# A nanobody against a Methanomassiliicoccaceae nucleotidyltransferase domain protein

The target was a nucleotidyltransferase domain protein from Methanomassiliicoccaceae.

Target sequence: MPSAKKKIYSIGELKEIVAPVAERYGVAKVYLFGSVARGDYDENSDYDFCIEPGRIQDLLALSGFFQDLRYAVGREIDLVDTKSLKPDFLNAVLSEGVIVYEE

Starting nanobody, numbered sequentially along the chain: QVQLQESGGGVVGPGGSLRLACAFSGRISDILIVAWFRQTPGEERDFVAAISLAYGLTSYGDFVEGRFTITRDNAKNTVNLQMNFLKPEDTADYYCAASTTYDLAPLYGYWGQGTQVTVSS

A model of the two together, with the target as the first chain:
């Protein structure tokens, strides 16, 4: 399906967009980090998210969440995990990251 | 570049067990999902099992019927497939595959060379 790339949403707009998707899948928490969270993004930037999966219990559900989130925000996303983050990167997420959904 | 190497294949009688291993190396920080597929000559590859490396979440093909278990060992950069109660119809080449996305298909950009499992009646 051809679709125009959506603009980069503000943090407040992202919270509204992410909430119904995260609720549908039972996600415990969604963090935004990277250039959008820092405010230094450009028109080609993707959203960087990481999650606490909550009630997601299998890989099909995780893939469904990823696809629905990407569709909802209208741009490519990265979905990384906090368990494999190196200390420097984890510190950046904690210092620069924004919670955009918490159940 | 990611390299995948399967091991553990062999010949076993019906009802027996085998444990396959997939060792991955190279640029592995980007790998999100590791999966097993199987193929018999002249047929399409069948999905067997997959696991997310970060979350440990799994998925299995319907034919598995609880007989196989996929596990990860992130410290050793391996994923294992424990196969129990093997049947002659499980005879196939088994391939390890890896993906850098949570998209479904086509998800797997990296493949091993395969390991043969033969269940003789």
């Amino acid at each position: 399906m051809p679709s125009a790339k959506k603009k980069i949403y503000s943090i407040g707009e992202l919270k509204e967009i992410v909430a119904p998707v995260a609720e549908r899948y039972g996600v415990a928490k969604v963090y935004l980090f990277g250039s959008v969270a820092r405010g230094d993004y450009d028109e080609n930037s993707d959203y960087d998210f990481c999650i606490e999966p909550g009630r997601i219990q299998d890989l099909l559900a995780l893939s469904g969440f990823f696809q629905d989130l990407r569709y909802a925000v209208g741009r490519e996303i990265d979905l990384v995990d906090t368990k494999s983050l190196k200390p420097d990167f984890l510190n950046a997420v904690l210092s620069e990251g924004v919670i955009v959904y918490e159940e | 570049q990611v390299q995948l190497q399967e091991s553990g294949g062999g010949v076993v009688g019906p009802g027996g067990s085998l444990r396959l291993a997939c060792a991955f190396s190279g640029r592995i920080s980007d790998i999100l999902i590791v999966a097993w597929f199987r193929q018999t000559p002249g047929e399409e590859r069948d999905f067997v099992a997959a696991i997310s490396l970060a979350y440990g979440l799994t998925s299995y093909g319907d034919f598995v019927e609880g007989r196989f278990t996929i596990t990860r060992d992130n410290a050793k950069n391996t994923v294992n497939l424990q196969m129990n109660f093997l049947k002659p119809e499980d005879t196939a080449d088994y391939y390890c595959a890896a993906s850098t996305t949570y998209d479904l298909a086509p998800l797997y950009g990296y493949w091993g060379q395969g390991t043969q499992v033969t269940v003789s009646s």

All structures and binding outcomes described here were computed, and none was measured in an experiment.

## The CDR loops at target Asp81 and Leu59

With arginine in place of Tyr55 in CDR2 and proline in place of Leu104 in CDR3, the binder was predicted to outperform the starting design by a wide margin. Tyr55 had rested against target Ile51, Pro53, Leu62 and Asp81 and hydrogen-bonded to the backbone of Val80. Arginine still lay along Pro53 and Asp81, but now formed a salt bridge with Asp81 and a hydrogen bond with Thr82. It also touched target Lys83, despite their like charges. Binder Leu104 had met target Leu60 and Ser63, whereas proline met Ser63 and Gln67. Nearby, binder Ala54 gained target Lys83 and Ser84, and binder Leu57 exchanged target Leu62 for Leu59.

Pairing a positive charge with the aspartate plausibly helped, as might proline's stiffening of the loop, but the two effects could not be separated. This mutant became the parent sequence, the best design so far and the basis for further mutation.

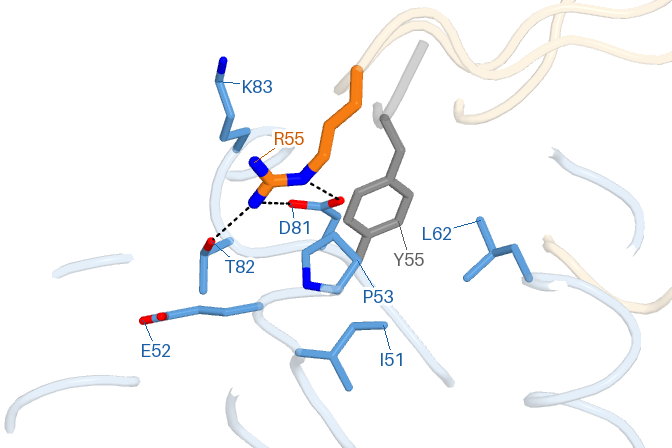
Arginine in place of binder Tyr55 near target Pro53, Asp81, Thr82 and Lys83, with the old side chain gray, the new one orange and target residues blue. The close-ups each come from a single predicted structure, whose polar contacts are dashed; the text goes by what most predictions agree on, which may be fewer bonds.

The next mutant had tyrosine in place of both Arg55 and Thr58; relative to the parent sequence, predicted binding deteriorated sharply. No reliable bound arrangement emerged, so the new contacts were unknown. Tyrosine had been accommodated at position 55 in the starting design, but could not supply the salt bridge to target Asp81. Binder Thr58 had made a backbone-to-backbone hydrogen bond with target Leu59, which a bulky ring might have disturbed indirectly.

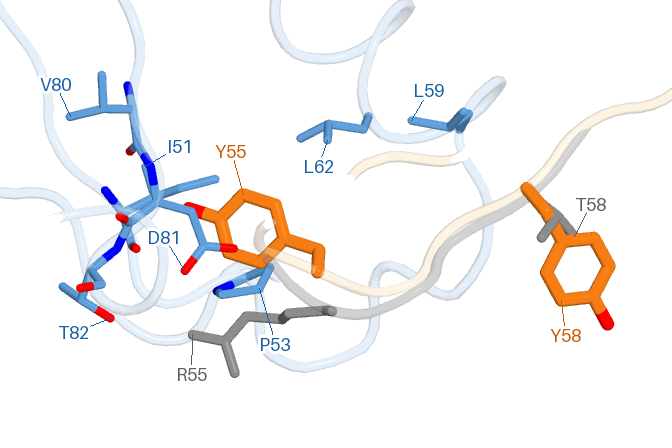
Tyrosines in place of binder Arg55 and Thr58, with target Pro53, Leu59 and Asp81.

The binder was then given leucine in place of Ile33 in CDR1 and alanine in place of Ser52 in CDR2. What followed was a large impairment of modelled binding, with no dependable placement on the target. Ile33 had lain against target Leu59, which Ser52 only grazed. Moving a side-chain branch or removing a hydroxyl could have altered the loops around that leucine, although the contacts did not explain so large a loss. The parent sequence was kept.

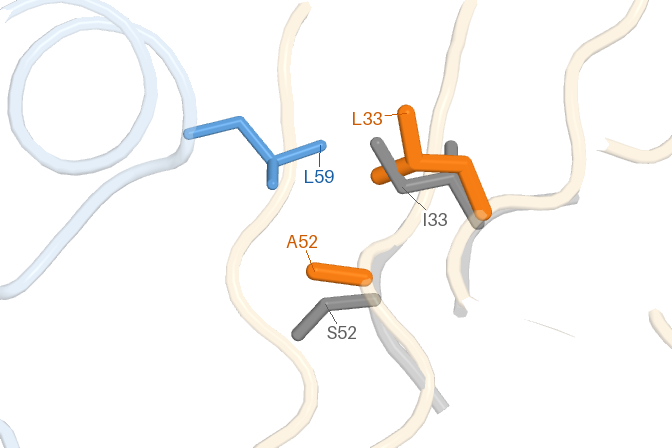
Leucine in place of binder Ile33 and alanine in place of Ser52, beside target Leu59.

## The CDR2 backbone and its neighbors

With isoleucine in place of Val34 in CDR1 and leucine in place of Thr58, the binder was predicted to outperform the parent sequence. Position 34 had no persistent contact with the target before or after. Leu58 kept the backbone hydrogen bond to target Leu59, an interaction that requires no particular side chain. The visible gain lay next door, where binder Leu57 recovered its contact with target Leu62. One or both mutations may therefore have acted by settling the loops into a closer nonpolar fit. Both were carried forward in the new parent sequence.

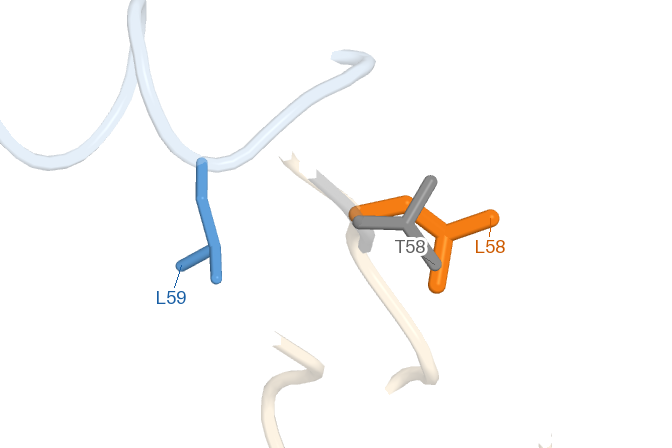
Leucine in place of binder Thr58, next to target Leu59.

For isoleucine in place of Arg55 and phenylalanine in place of Leu58, computed binding fell steeply, and the complex could not be modelled with confidence. Isoleucine offered neither a charge for target Asp81 nor a side-chain hydrogen bond for Thr82. Phenylalanine could in principle keep the backbone bond to target Leu59, so any harm from it was probably a matter of loop shape.

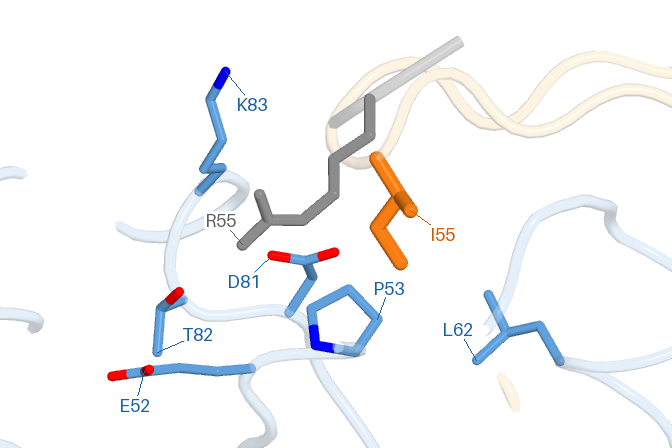
Isoleucine in place of binder Arg55, with target Pro53, Asp81, Thr82 and Lys83.

Another mutant carried isoleucine in place of Ser52 and leucine in place of Arg55. The predicted result was severe impairment, with the binder's position left uncertain. In the parent sequence, Ser52 now sat against target Leu59, where a larger, branched residue may have lacked room. Leucine at position 55 could mimic arginine's hydrocarbon stem, but not the charged tip that engaged target Asp81.

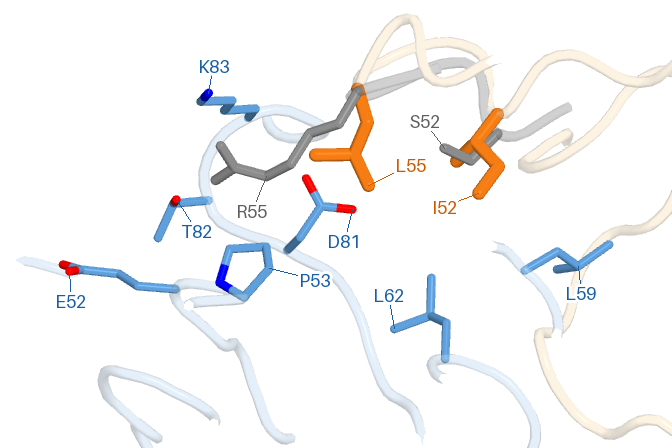
Leucine in place of binder Arg55 and isoleucine in place of Ser52, with target Leu59, Asp81 and Thr82.

With phenylalanine in place of Leu58 and serine in place of Pro104, the binder was expected to perform far below the parent sequence. No trustworthy complex was obtained, even though Arg55 remained. Serine lacked the ring that had restrained CDR3 and touched target Ser63 and Gln67. Phenylalanine, again beside the backbone bond to target Leu59, was an equally possible cause.

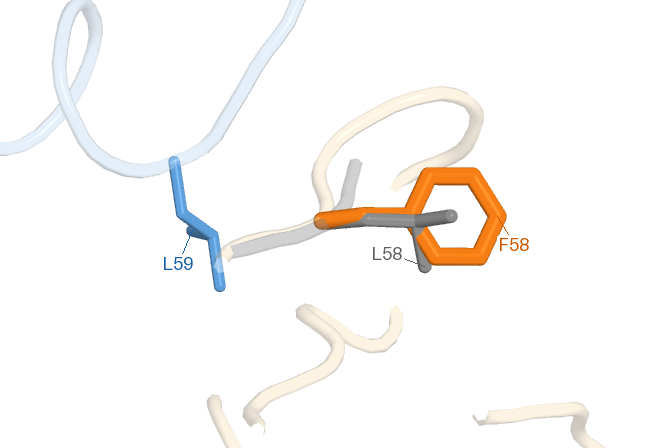
Phenylalanine in place of binder Leu58, next to target Leu59.

For glutamate in place of Arg55 and leucine in place of Pro104, predicted binding worsened greatly, and no well-defined complex formed in the model. Glutamate might have suited target Lys83, but it also put a negative charge where arginine had paired with Asp81. Since Leu104 had been compatible with the starting interface, charge repulsion was the more obvious suspect, though it was not tested alone.

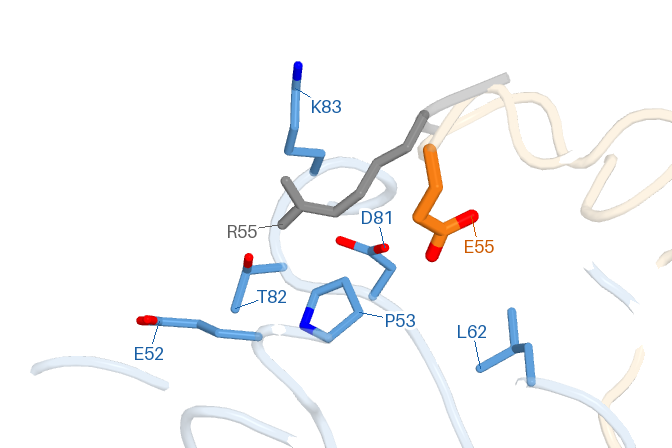
Glutamate in place of binder Arg55, with target Glu52, Asp81, Thr82 and Lys83.

Glutamate in place of Arg55 was also combined with asparagine in place of Leu58. A large loss of computed binding followed, with no credible docking. The same charge reversal faced target Asp81, while asparagine, which has different backbone preferences from leucine, might have unsettled the bond to target Leu59. The parent sequence remained unchanged.

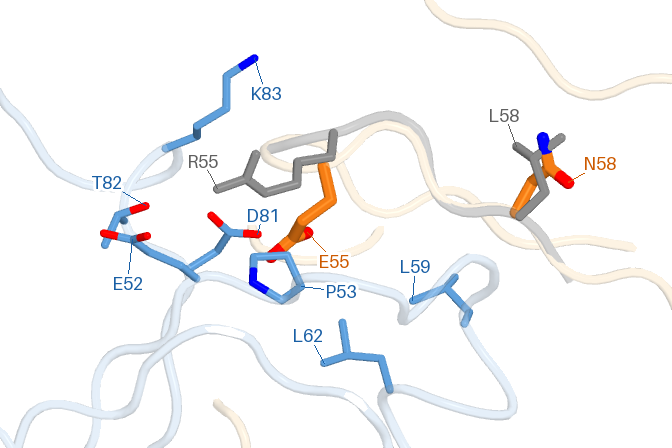
Glutamate in place of binder Arg55 and asparagine in place of Leu58, with target Leu59, Asp81 and Lys83.

## The target helix from Leu59 to Arg70

With glutamine in place of both Leu57 and Ser59, the binder was predicted to fall far short of the parent sequence, and its orientation was unresolved. Binder Leu57 had spanned target Gln57, Asp58, Leu59 and Leu62, while binder Ser59 lay against target Leu59. Polar amides were probably poor partners for those leucines, and the extra length at position 59 may have caused crowding.

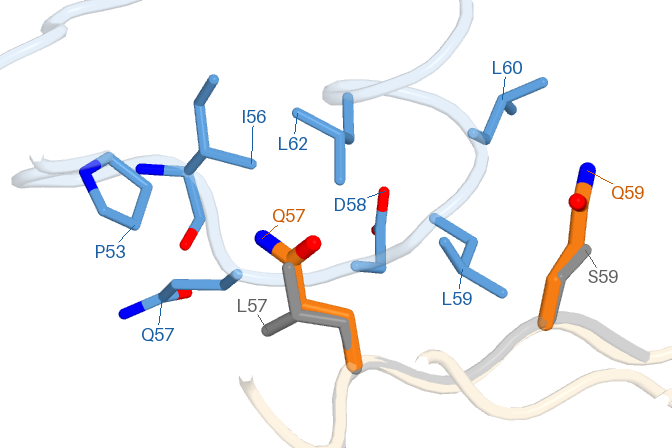
Glutamines in place of binder Leu57 and Ser59, with target Gln57, Asp58, Leu59 and Leu62.

For leucine in place of Ile51 and isoleucine in place of Leu57, both in CDR2, modelled binding declined drastically, leaving no convincing complex. Binder Ile51 had only brushed target Leu59, whereas Leu57 had covered it together with Leu62. Both mutations preserved size and hydrophobicity, which suggested that the position of a branch mattered, either against the target or within the nanobody.

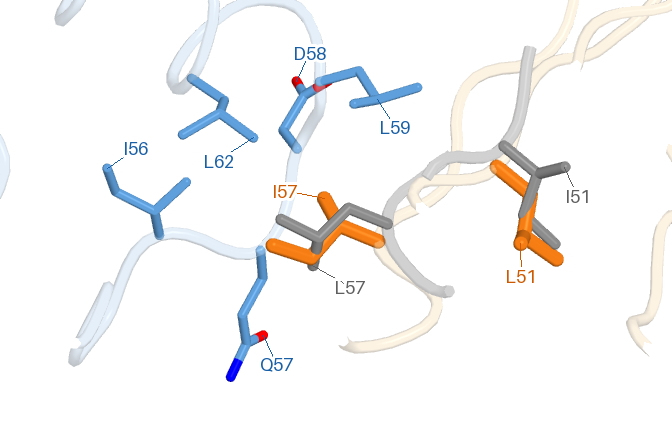
Isoleucine in place of binder Leu57 and leucine in place of Ile51, with target Asp58, Leu59 and Leu62.

The binder next received valine in place of Ser59 and leucine in place of Asp103 in CDR3. Predicted binding was badly impaired, and the new contacts could not be assigned. Asp103 had touched target Phe66 and formed a salt bridge with Arg70. Leucine might have suited the aromatic ring but could not pair with the arginine, and valine added bulk beside target Leu59.

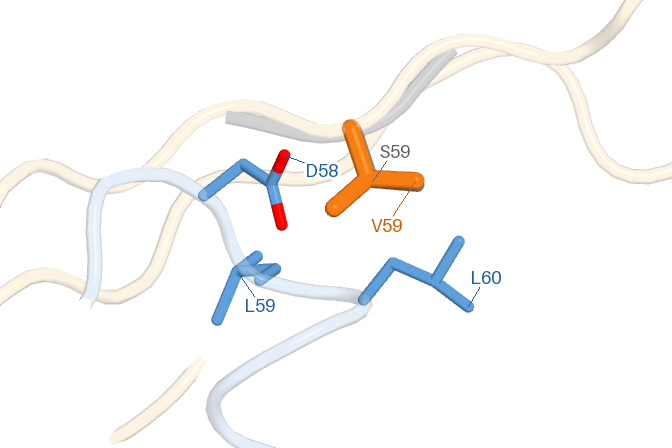
Valine in place of binder Ser59, with target Asp58, Leu59 and Leu60.

With methionine in place of Ile51 and tyrosine in place of Asp103, the binder was computed to underperform the parent sequence heavily, without a reliable binding mode. Tyrosine can stack against phenylalanine or arginine, but evidently offered no rescue here for the lost charge pairing with target Arg70. Methionine replaced a residue with only marginal contact to target Leu59, so any effect of it was probably on CDR2 itself.

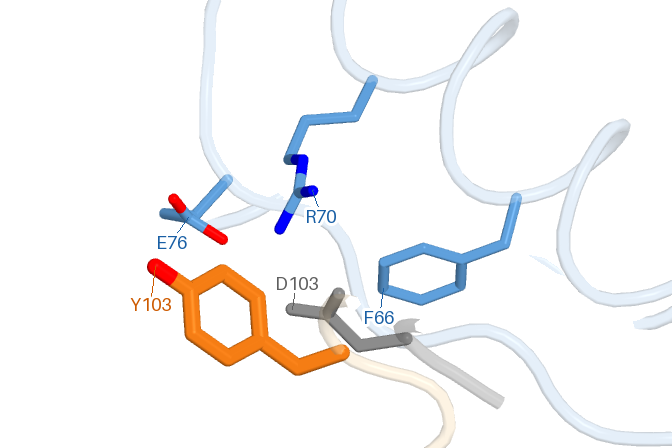
Tyrosine in place of binder Asp103, with target Phe66, Arg70 and Glu76.

For lysine in place of Leu57 and methionine in place of Asp103, expected binding dropped far below that of the parent sequence, and the model gave no assured placement. Lysine might have reached target Asp58, but it brought a charge to a position that had covered Leu59 and Leu62. Methionine, being neutral, could not form the salt bridge with target Arg70. The parent sequence was again retained.

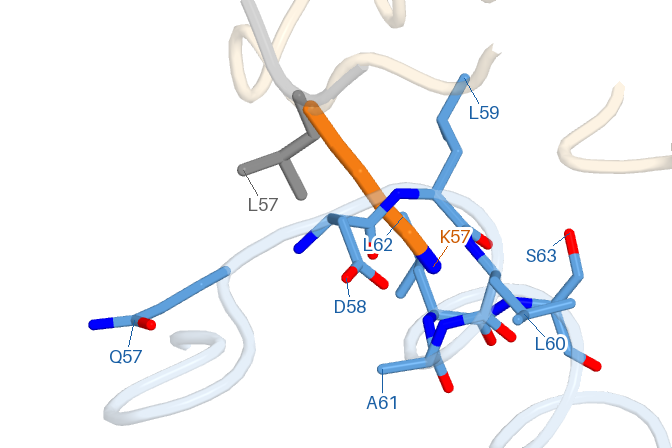
Lysine in place of binder Leu57, with target Asp58, Leu59 and Leu62.

## Across the three CDRs

Leucine in place of Ile33 was paired with tryptophan in place of Arg55. The outcome was a major predicted impairment, with the geometry of the complex in doubt. Tryptophan offered a broad surface for target Pro53 but no charge for Asp81. Leu33 had also appeared in an earlier weak mutant, so a changed fit against target Leu59 could have contributed.

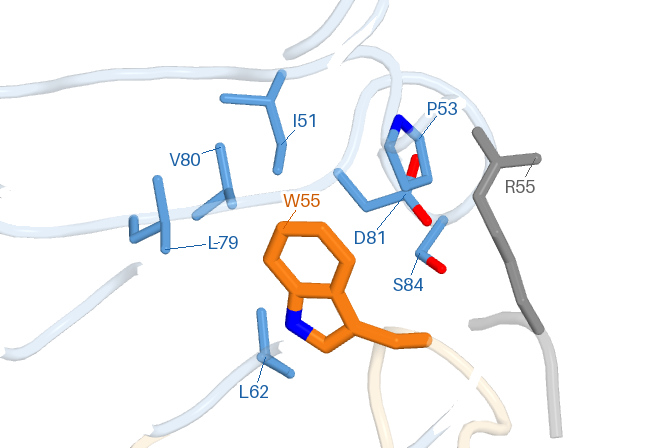
Tryptophan in place of binder Arg55, with target Pro53, Leu62, Val80 and Asp81.

With alanine in place of Thr101 and leucine in place of Pro104, both in CDR3, the binder was predicted to do much worse than the parent sequence. It could not be positioned reliably. Thr101 had merely skimmed target Phe66, and Leu104 had been tolerated at the start, so direct contacts explained little. Together the mutations may have loosened the loop that presented binder Tyr102 and Asp103.

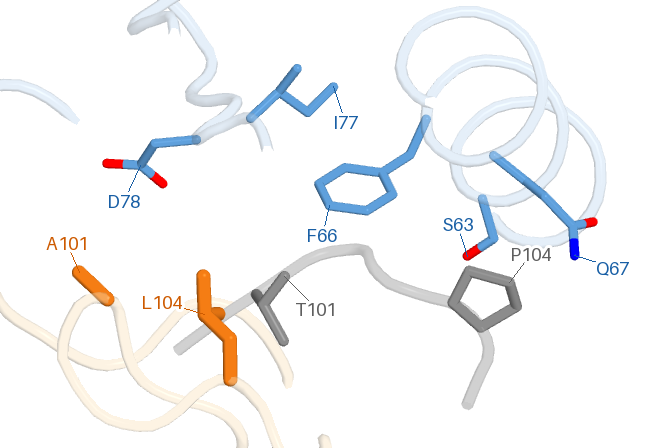
Leucine in place of binder Pro104 and alanine in place of Thr101, with target Ser63, Phe66 and Gln67.

For asparagine in place of both Arg55 and Leu57, computed binding weakened greatly, and no clear interface was found. The short, neutral amide could reproduce neither arginine's reach and charge at target Asp81 nor leucine's nonpolar cover over target Leu59 and Leu62. Either loss might have sufficed.

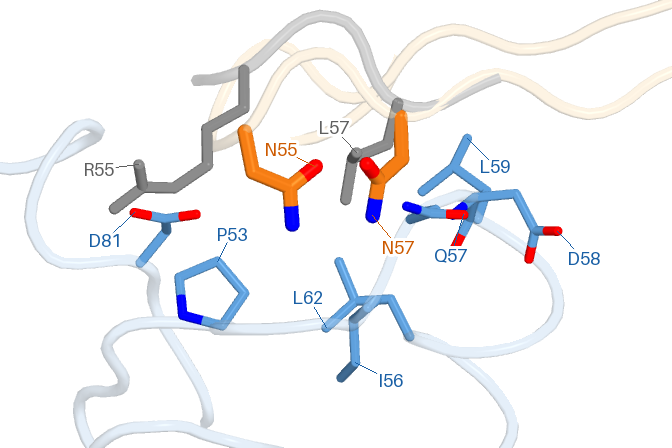
Asparagines in place of binder Arg55 and Leu57, with target Pro53, Leu59, Leu62 and Asp81.

The binder was also altered with methionine in place of Ser59 and threonine in place of Pro104. Modelled binding suffered a large decline, and the bound arrangement was uncertain. Like glutamine and valine before it, methionine enlarged a small residue lying against target Leu59. Threonine removed proline's restraint on the backbone opposite target Ser63 and Gln67.

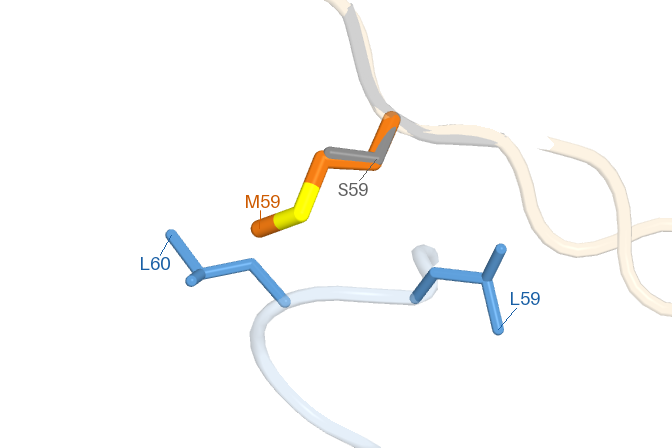
Methionine in place of binder Ser59, with target Leu59 and Leu60.

With glutamine in place of Arg55 and lysine in place of Leu58, the binder was predicted to trail the parent sequence by far, with no dependable model of the complex. Glutamine could donate hydrogen bonds but could not form a salt bridge with target Asp81. Lysine restored a positive charge to CDR2, but at a position that had engaged target Leu59 through its backbone, and it apparently did not compensate.

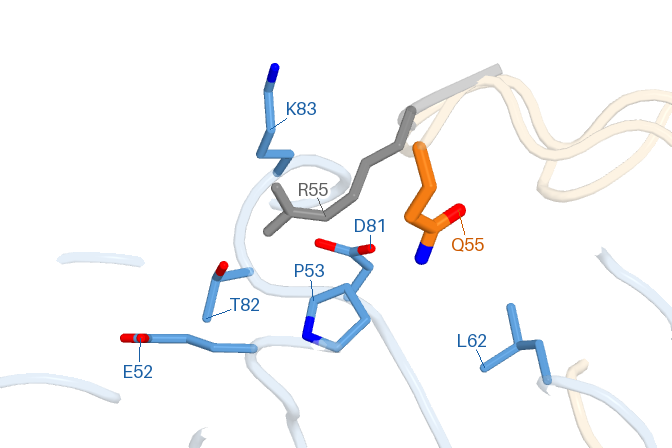
Glutamine in place of binder Arg55, with target Pro53, Asp81, Thr82 and Lys83.

## The interface as a whole

The best design overall came from the fourth mutant and carried Ile34, Arg55, Leu58 and Pro104. It was predicted to bind far better than the starting nanobody, although confidence in its modelled interface was only moderate.

Final sequence: QVQLQESGGGVVGPGGSLRLACAFSGRISDILIIAWFRQTPGEERDFVAAISLARGLLSYGDFVEGRFTITRDNAKNTVNLQMNFLKPEDTADYYCAASTTYDPAPLYGYWGQGTQVTVSS

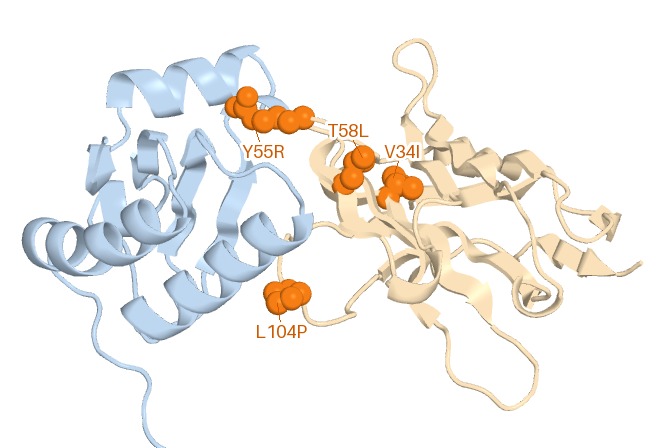
The whole final complex, with the target pale blue, the binder pale orange and side chains that differ from the start shown as orange spheres.

The predictions favored a nonpolar center flanked by complementary charges. At the center, target Leu59 was surrounded by binder Ile33, Ser52, Leu57 and Ser59 and hydrogen-bonded to the backbone of Leu58. Binder Tyr102, never mutated, lay against target Leu62, Phe66, Leu79 and Val80, with a backbone hydrogen bond to Ser63. On one flank, binder Arg55 paired with target Asp81, while Ala54 met Asp81, Lys83 and Ser84, and Ser29 touched Lys86. On the other, binder Asp103 paired with target Arg70, and Pro104 met Ser63 and Gln67.

The preferred binder thus had a long, positive side chain at 55, a negative one at 103, leucine at 57 and 58, isoleucine at 33, small serines at 52 and 59, and proline at 104. The predictions argued against removing either salt bridge, placing polar residues at 57 or aromatic ones at 58, and crowding or reshaping the surroundings of target Leu59. Because every mutant changed two positions, these preferences were inferences from pairs, and none was established for a single residue.